User: The target is the Death on curing protein, or Doc toxin, from Marinobacter, and the binder is a nanobody.

Target sequence: MKPWKVILTDAALTDLDAILETTLEEFGTLQLKRYTEQIERAIRELEEAGNLAPLLKQRPDIRPGIATYPLAREGKASPHQFYLKMENDAHNQSIIILRVLHQRMDPEAHL

Starting nanobody: AVQLQASGGGFVQPGGSLRLSCAASGFTVRRYNMGWFRQAPGKEREFVSYISLIVDNTYYEDSVKGRFTISRDNSKNTVYLQMNSLRAEDTATYYCAASRTSGPYPDYYDYWGQGTQVTVSS

Where does the nanobody sit?

Expert: It covers the target's N-terminal loop and strand, plus helical surfaces spanning Asp10 to Leu20 and Leu32 to Glu47, where hydrophobic and charged side chains mix. Its CDR1 and CDR2 loops face the helices, while CDR3 reaches the N-terminal segment. Numbering is sequential along each chain, not an antibody scheme. The structures here are computed, so every binding effect is a prediction rather than a measurement.

User: What does the substitution Y105N do?

Expert: The binder's Tyr105, in CDR3, rests against target Pro3. The predicted effect is negative, so the starting design remains the baseline, the best so far. The variant has no reliable modeled placement, but asparagine may be too short and polar to cover the proline ring.

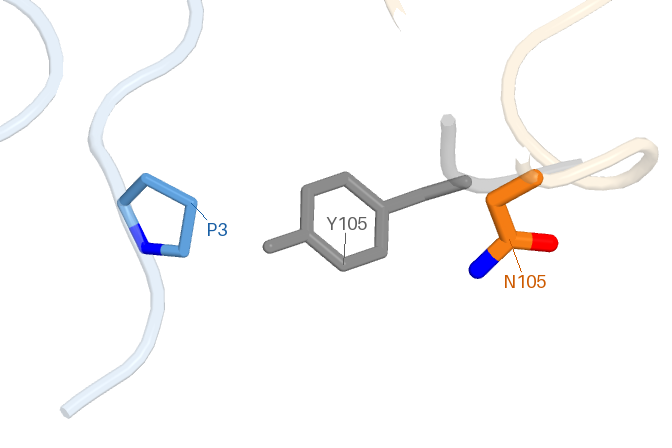
Y105N beside target Pro3, with the old side chain gray, the new one orange and the target residue blue. Throughout, dashed lines are the polar contacts of just the one model drawn; a bond that most other predictions lack is treated as absent in the text.

User: What about L53P+V55N in CDR2?

Expert: The binder's Leu53 grazes target Leu13, and its Val55 lies against target Thr36. Predicted affinity rises, and both substitutions enter the baseline. Pro53 settles against Leu13, while Asn55 only brushes target Leu20, Leu32 and Thr36. Binder Asn57 and Tyr59 gain contacts with target Glu40, though some packing elsewhere is lost. Proline may shape the loop favorably, but this trial cannot separate the two changes.

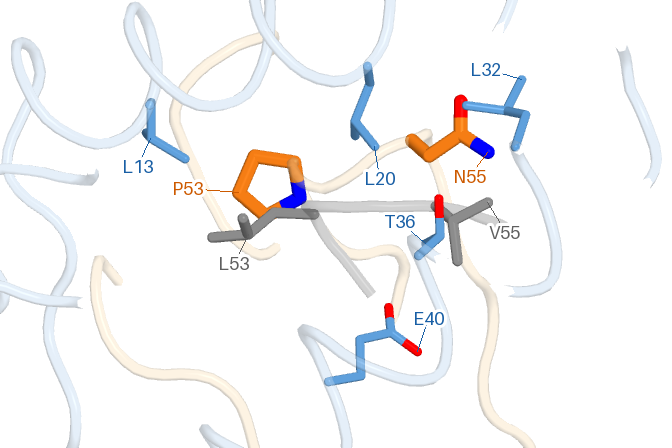
L53P+V55N with target Leu13, Leu20, Leu32, Thr36 and Glu40.

User: How does I54D fare?

Expert: The binder's Ile54 nestles against target Leu16. Aspartate is predicted to weaken binding greatly and is not kept. Its placement is uncertain, but a negative charge probably suits neither this hydrophobic patch nor the target's nearby Glu40.

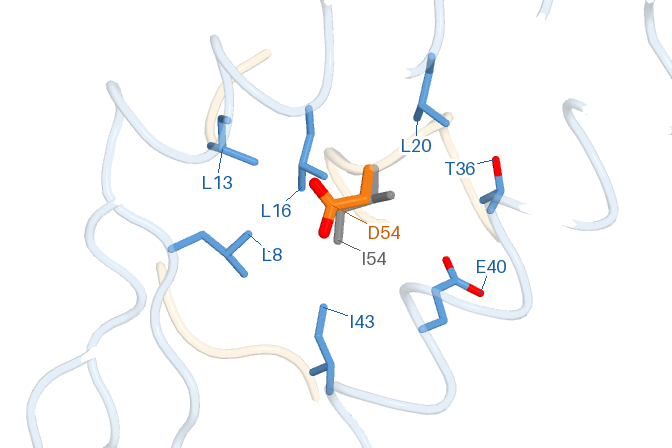
I54D laid onto the earlier design's pose, near target Leu13, Leu16, Glu40 and Ile43.

User: And P53L+N55G?

Expert: The binder's Pro53 contacts target Leu13, and its Asn55 skims target Leu20, Leu32 and Thr36. Predicted affinity falls, so the baseline stands. Leucine still meets Leu13, while glycine keeps only a faint touch on Thr36. Despite contacts gained by neighboring residues, removing proline and adding glycine may leave the loop too flexible.

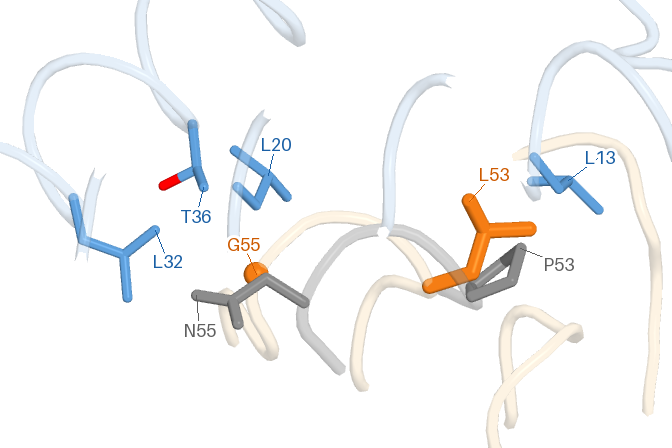
P53L+N55G with target Leu13, Leu20, Leu32 and Thr36.

User: What happens with R31L in CDR1?

Expert: The binder's Arg31 lies along target Leu13, hydrogen-bonds to Thr14 and forms a salt bridge with Asp17. The predicted effect is strongly negative, and arginine stays. No dependable pose emerges for the variant. Leucine can supply neither the charge nor the hydrogen bond, which likely explains the loss.

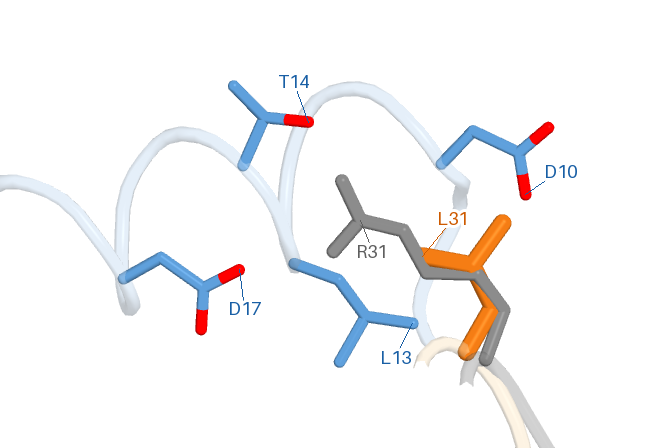
R31L with target Asp10, Leu13, Thr14 and Asp17.

User: What about R30N+R31H?

Expert: Both binder arginines pair with target Asp17, and Arg31 also meets target Leu13 and Thr14. The combination is predicted to impair binding and is dropped. Asn30 has no stable partner, while His31 keeps Leu13 and hydrogen-bonds to target Asp10. Losing the salt bridges to this acidic helix is a plausible cause, though each substitution's share is unknown.

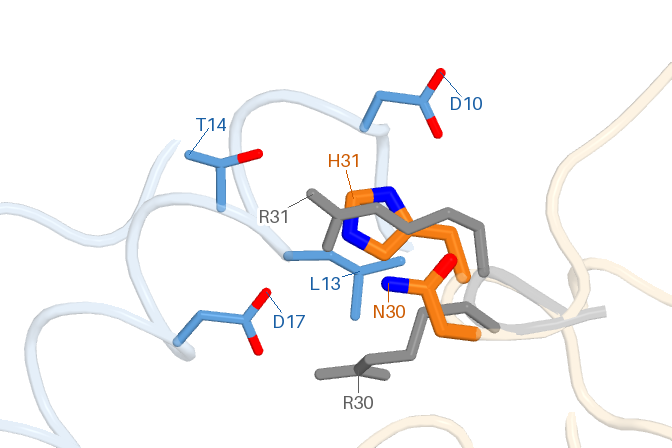
R30N+R31H with target Asp10, Leu13, Thr14 and Asp17.

User: How does I54N+S102L turn out?

Expert: The binder's Ile54 touches target Leu16, and its Ser102, in CDR3, hydrogen-bonds to target Glu47. Predicted affinity falls sharply, leaving the baseline unchanged. The variant cannot be placed with confidence. Asparagine brings polarity to a hydrophobic patch and leucine removes a hydroxyl, so either or both could be responsible.

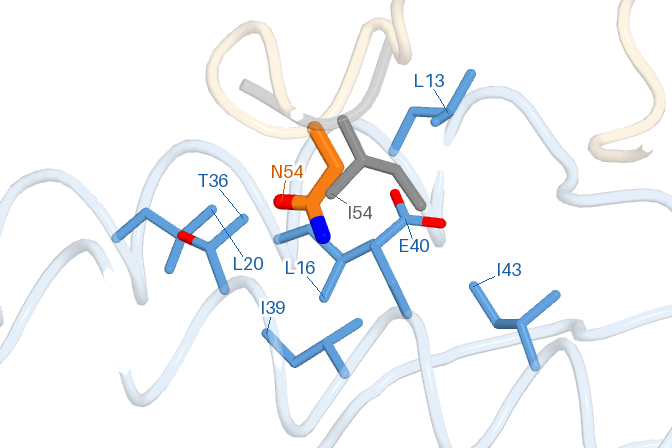
I54N with target Leu16, Ile39, Glu40 and Ile43 among its neighbors.

User: What does P53I do?

Expert: The binder's Pro53 sits against target Leu13. Isoleucine is predicted to weaken binding, so proline remains. Ile53 reaches both Leu8 and Leu13 on the target, but binder Ile54 trades target Leu16 for Glu40 and Ile43. Proline's constraint on the backbone may matter more than extra hydrophobic contact.

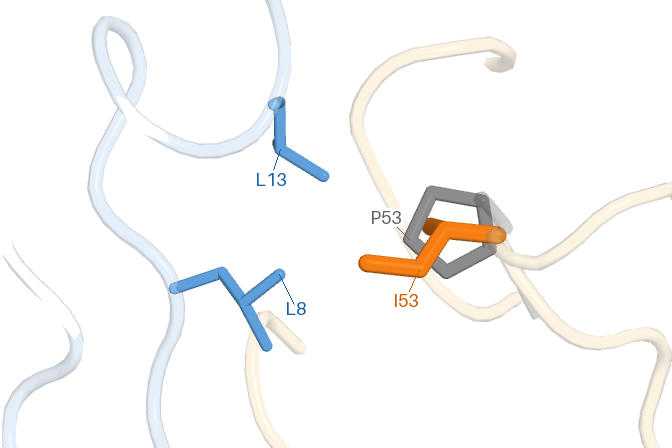
P53I with target Leu8 and Leu13.

User: And I54W?

Expert: This replaces the binder isoleucine lying against target Leu16. The predicted effect is large and negative, and Ile54 is retained. With no trustworthy pose, the reason is tentative: tryptophan is hydrophobic, but may be too bulky for the space between the helices.

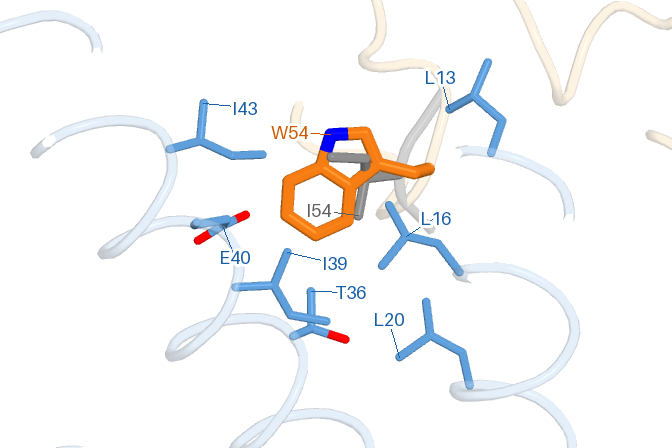
I54W near target Leu16, Leu20, Thr36, Ile39 and Ile43.

User: What comes of N57S?

Expert: The binder's Asn57, in CDR2, presses against target Glu40 and hydrogen-bonds to it. Serine is predicted to improve binding and joins the baseline. It keeps the hydrogen bond without the packing. A smaller donor may fit more easily, but the contacts alone do not explain the gain.

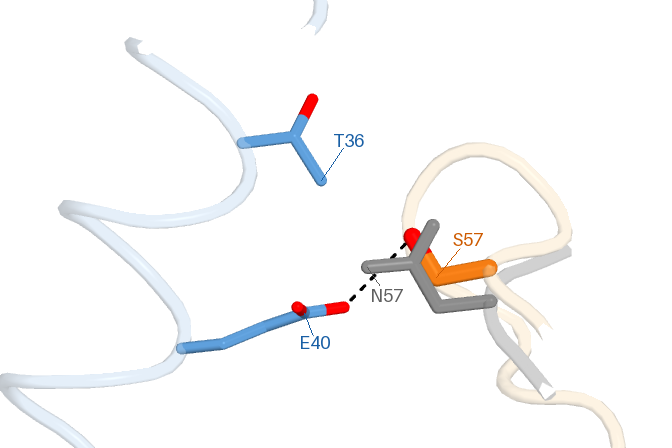
N57S with target Thr36 and Glu40.

User: What about N55Q+Y59F?

Expert: In this baseline, binder Asn55 contacts target Leu32, and binder Tyr59 hydrogen-bonds to target Glu40. Predicted affinity rises substantially, and both substitutions carry forward. Gln55 spans target Leu20, Leu32 and Thr36, while Phe59 lies against Glu40. The binder's Ser52 also takes over from Ser57 in hydrogen-bonding to that glutamate. Glutamine's extra methylene probably helps it reach the leucines, although the gain belongs to the pair.

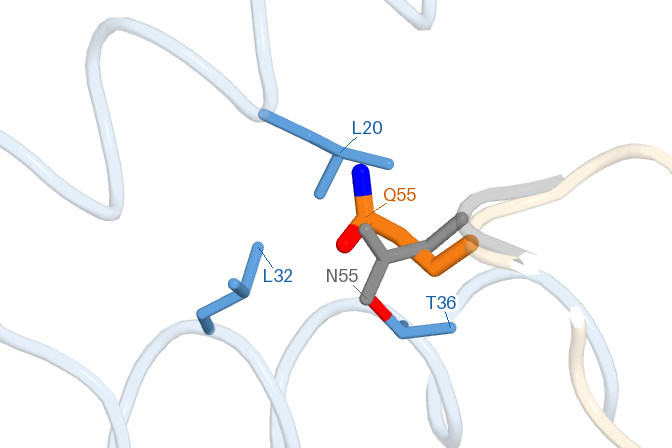
N55Q with target Leu20, Leu32 and Thr36.

User: How does Q55G+F59Y compare?

Expert: The binder's Gln55 covers target Leu20, Leu32 and Thr36, and its Phe59 meets target Glu40. The pair is predicted to impair binding severely and is set aside. Tyr59 hydrogen-bonds to target Glu40 and Arg44, but Gly55 hardly reaches Leu20 and Thr36. The added hydrogen bonds apparently do not make up for the lost packing.

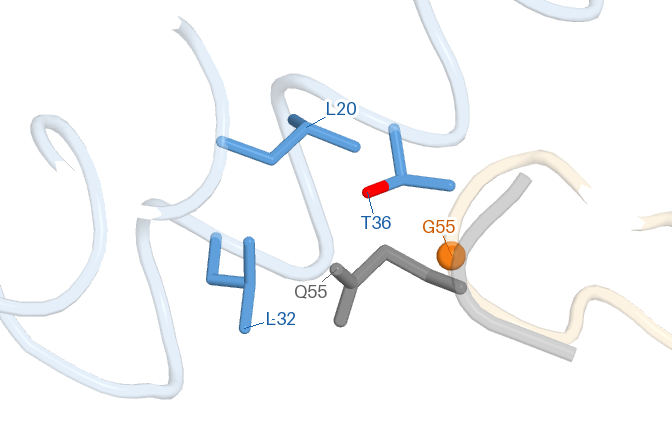
Q55G with target Leu20, Leu32 and Thr36.

User: What happens with S52Y+Y108W?

Expert: The binder's Ser52 hydrogen-bonds to target Glu40. Its Tyr108, in CDR3, lies across target Lys2, Pro3 and Lys5 and hydrogen-bonds to the Pro3 backbone. Predicted affinity falls steeply, so neither change is adopted. Tyr52 contacts target Ile43, and Trp108 contacts target Pro3, Trp4 and Lys5. Both positions exchange a hydrogen bond for bulk, which may cost more than new hydrogen bonds elsewhere return.

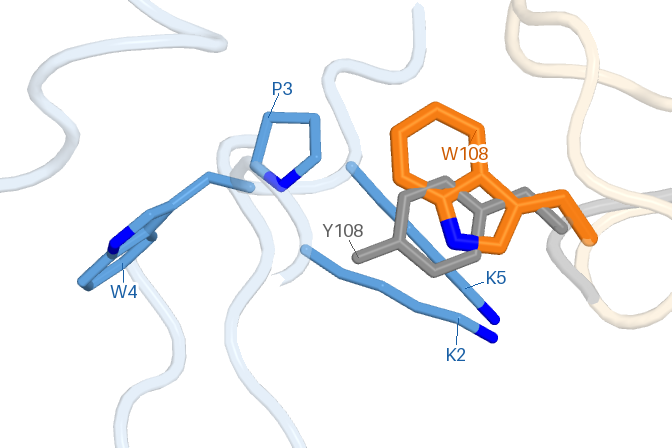
Y108W with target Lys2, Pro3, Trp4 and Lys5.

User: And I54F?

Expert: The binder's Ile54 now touches target Leu16 and Glu40. Phenylalanine is predicted to weaken binding greatly, so the baseline holds. The ring keeps those partners and adds target Leu20, Thr36 and Ile39. However, binder Gln55 loses target Leu32, and binder Ser52 and Ser102 lose their hydrogen bonds to target Glu40 and Glu47. The larger side chain seems to gain contact at its neighbors' expense.

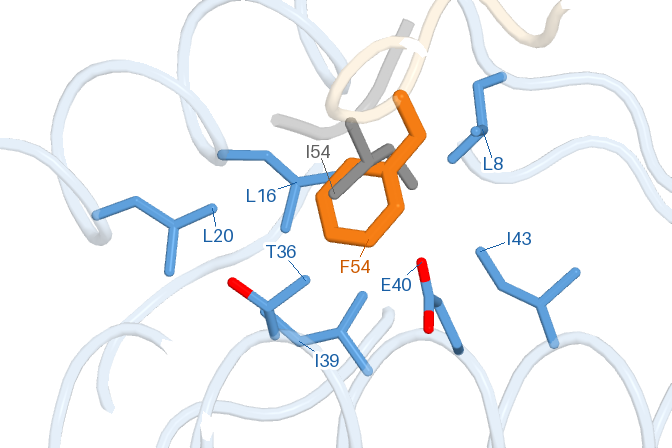
I54F near target Leu16, Leu20, Thr36, Ile39 and Glu40.

User: What does Q55V do?

Expert: The binder's Gln55 rests on target Leu20, Leu32 and Thr36. The predicted effect is strongly negative, and glutamine stays. Valine touches target Leu20, Thr36 and Glu40 but misses Leu32, and the hydrogen bonds from binder Ser52 and Ser102 disappear again. This trial isolates position 55 and suggests that reach matters more there than hydrophobicity alone.

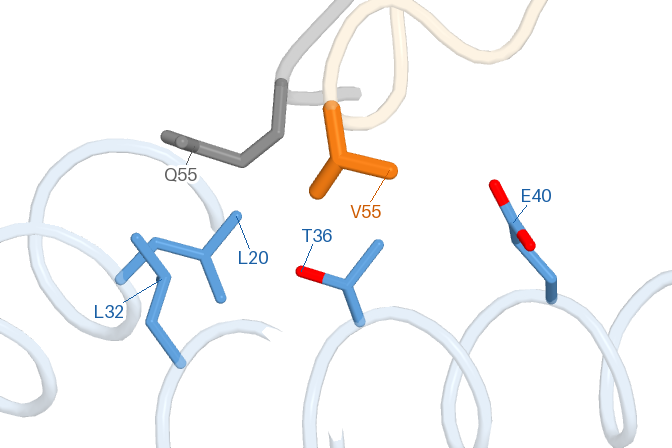
Q55V with target Leu20, Leu32, Thr36 and Glu40.

User: How does Y105R fare?

Expert: The binder's Tyr105 leans on target Pro3. Predicted affinity rises, and arginine enters the baseline. Arg105 keeps the Pro3 contact. Binder Tyr108 gives up target Lys2 and its hydrogen bond to Pro3, and instead engages target Glu47, replacing binder Ser102 as that residue's hydrogen-bond partner. Arginine's long chain may cover proline as tyrosine does and asparagine cannot, while the gain itself may come from the nearby rearrangement.

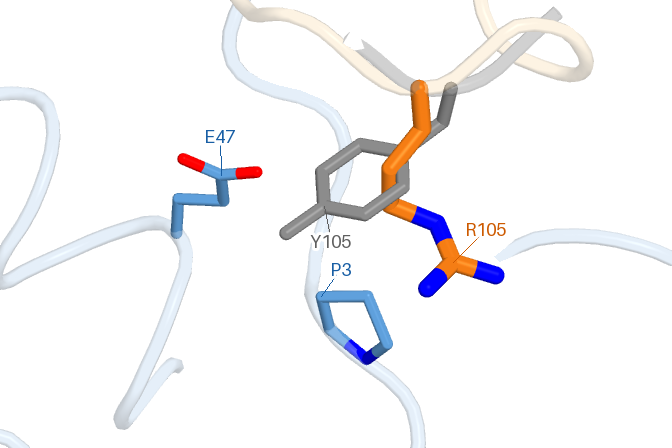
Y105R with target Pro3 and Glu47.

User: Which design is best overall?

Expert: The one carrying L53P+V55Q+N57S+Y59F+Y105R. Its predicted affinity is far above that of the start, and its interface is modeled with confidence.

Final nanobody: AVQLQASGGGFVQPGGSLRLSCAASGFTVRRYNMGWFRQAPGKEREFVSYISPIQDSTFYEDSVKGRFTISRDNSKNTVYLQMNSLRAEDTATYYCAASRTSGPRPDYYDYWGQGTQVTVSS

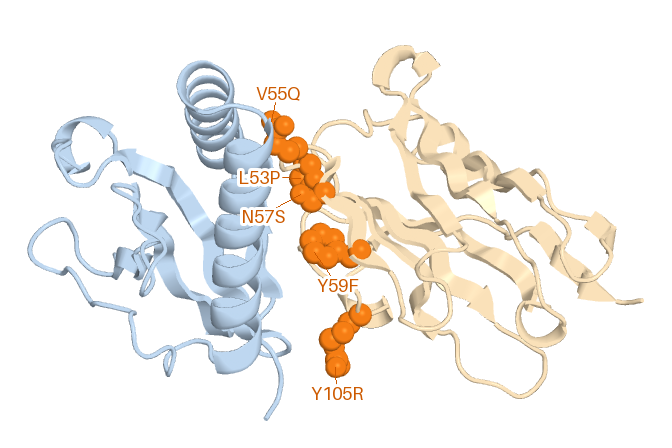
The whole final complex, with the target pale blue, the binder pale orange and side chains that differ from the start as orange spheres.

User: What does this target want from a binder?

Expert: The predictions favor a closely fitted CDR2: proline at 53 against target Leu13, a medium-sized aliphatic isoleucine at 54 against target Leu16, and a glutamine at 55 long enough to span target Leu20, Leu32 and Thr36. Around target Glu40, they favor small serines at binder positions 52 and 57 and phenylalanine at 59, though the evidence for 52 and 59 comes only from paired substitutions.

In CDR1, they favor arginine at 31, whose charge and reach suit target Asp10, Thr14 and Asp17. In CDR3, they favor a long side chain at 105, preferably arginine, over target Pro3. The final model also pairs binder Arg100 with target Asp10, and binder Tyr108 with target Lys5 and Glu47, although no trial isolates either.

The predictions argue against charged or aromatic side chains at binder position 54, short ones at 55 or 105, and giving up Pro53 or Arg31. They also caution against bulk that adds contacts while disrupting those of its neighbors.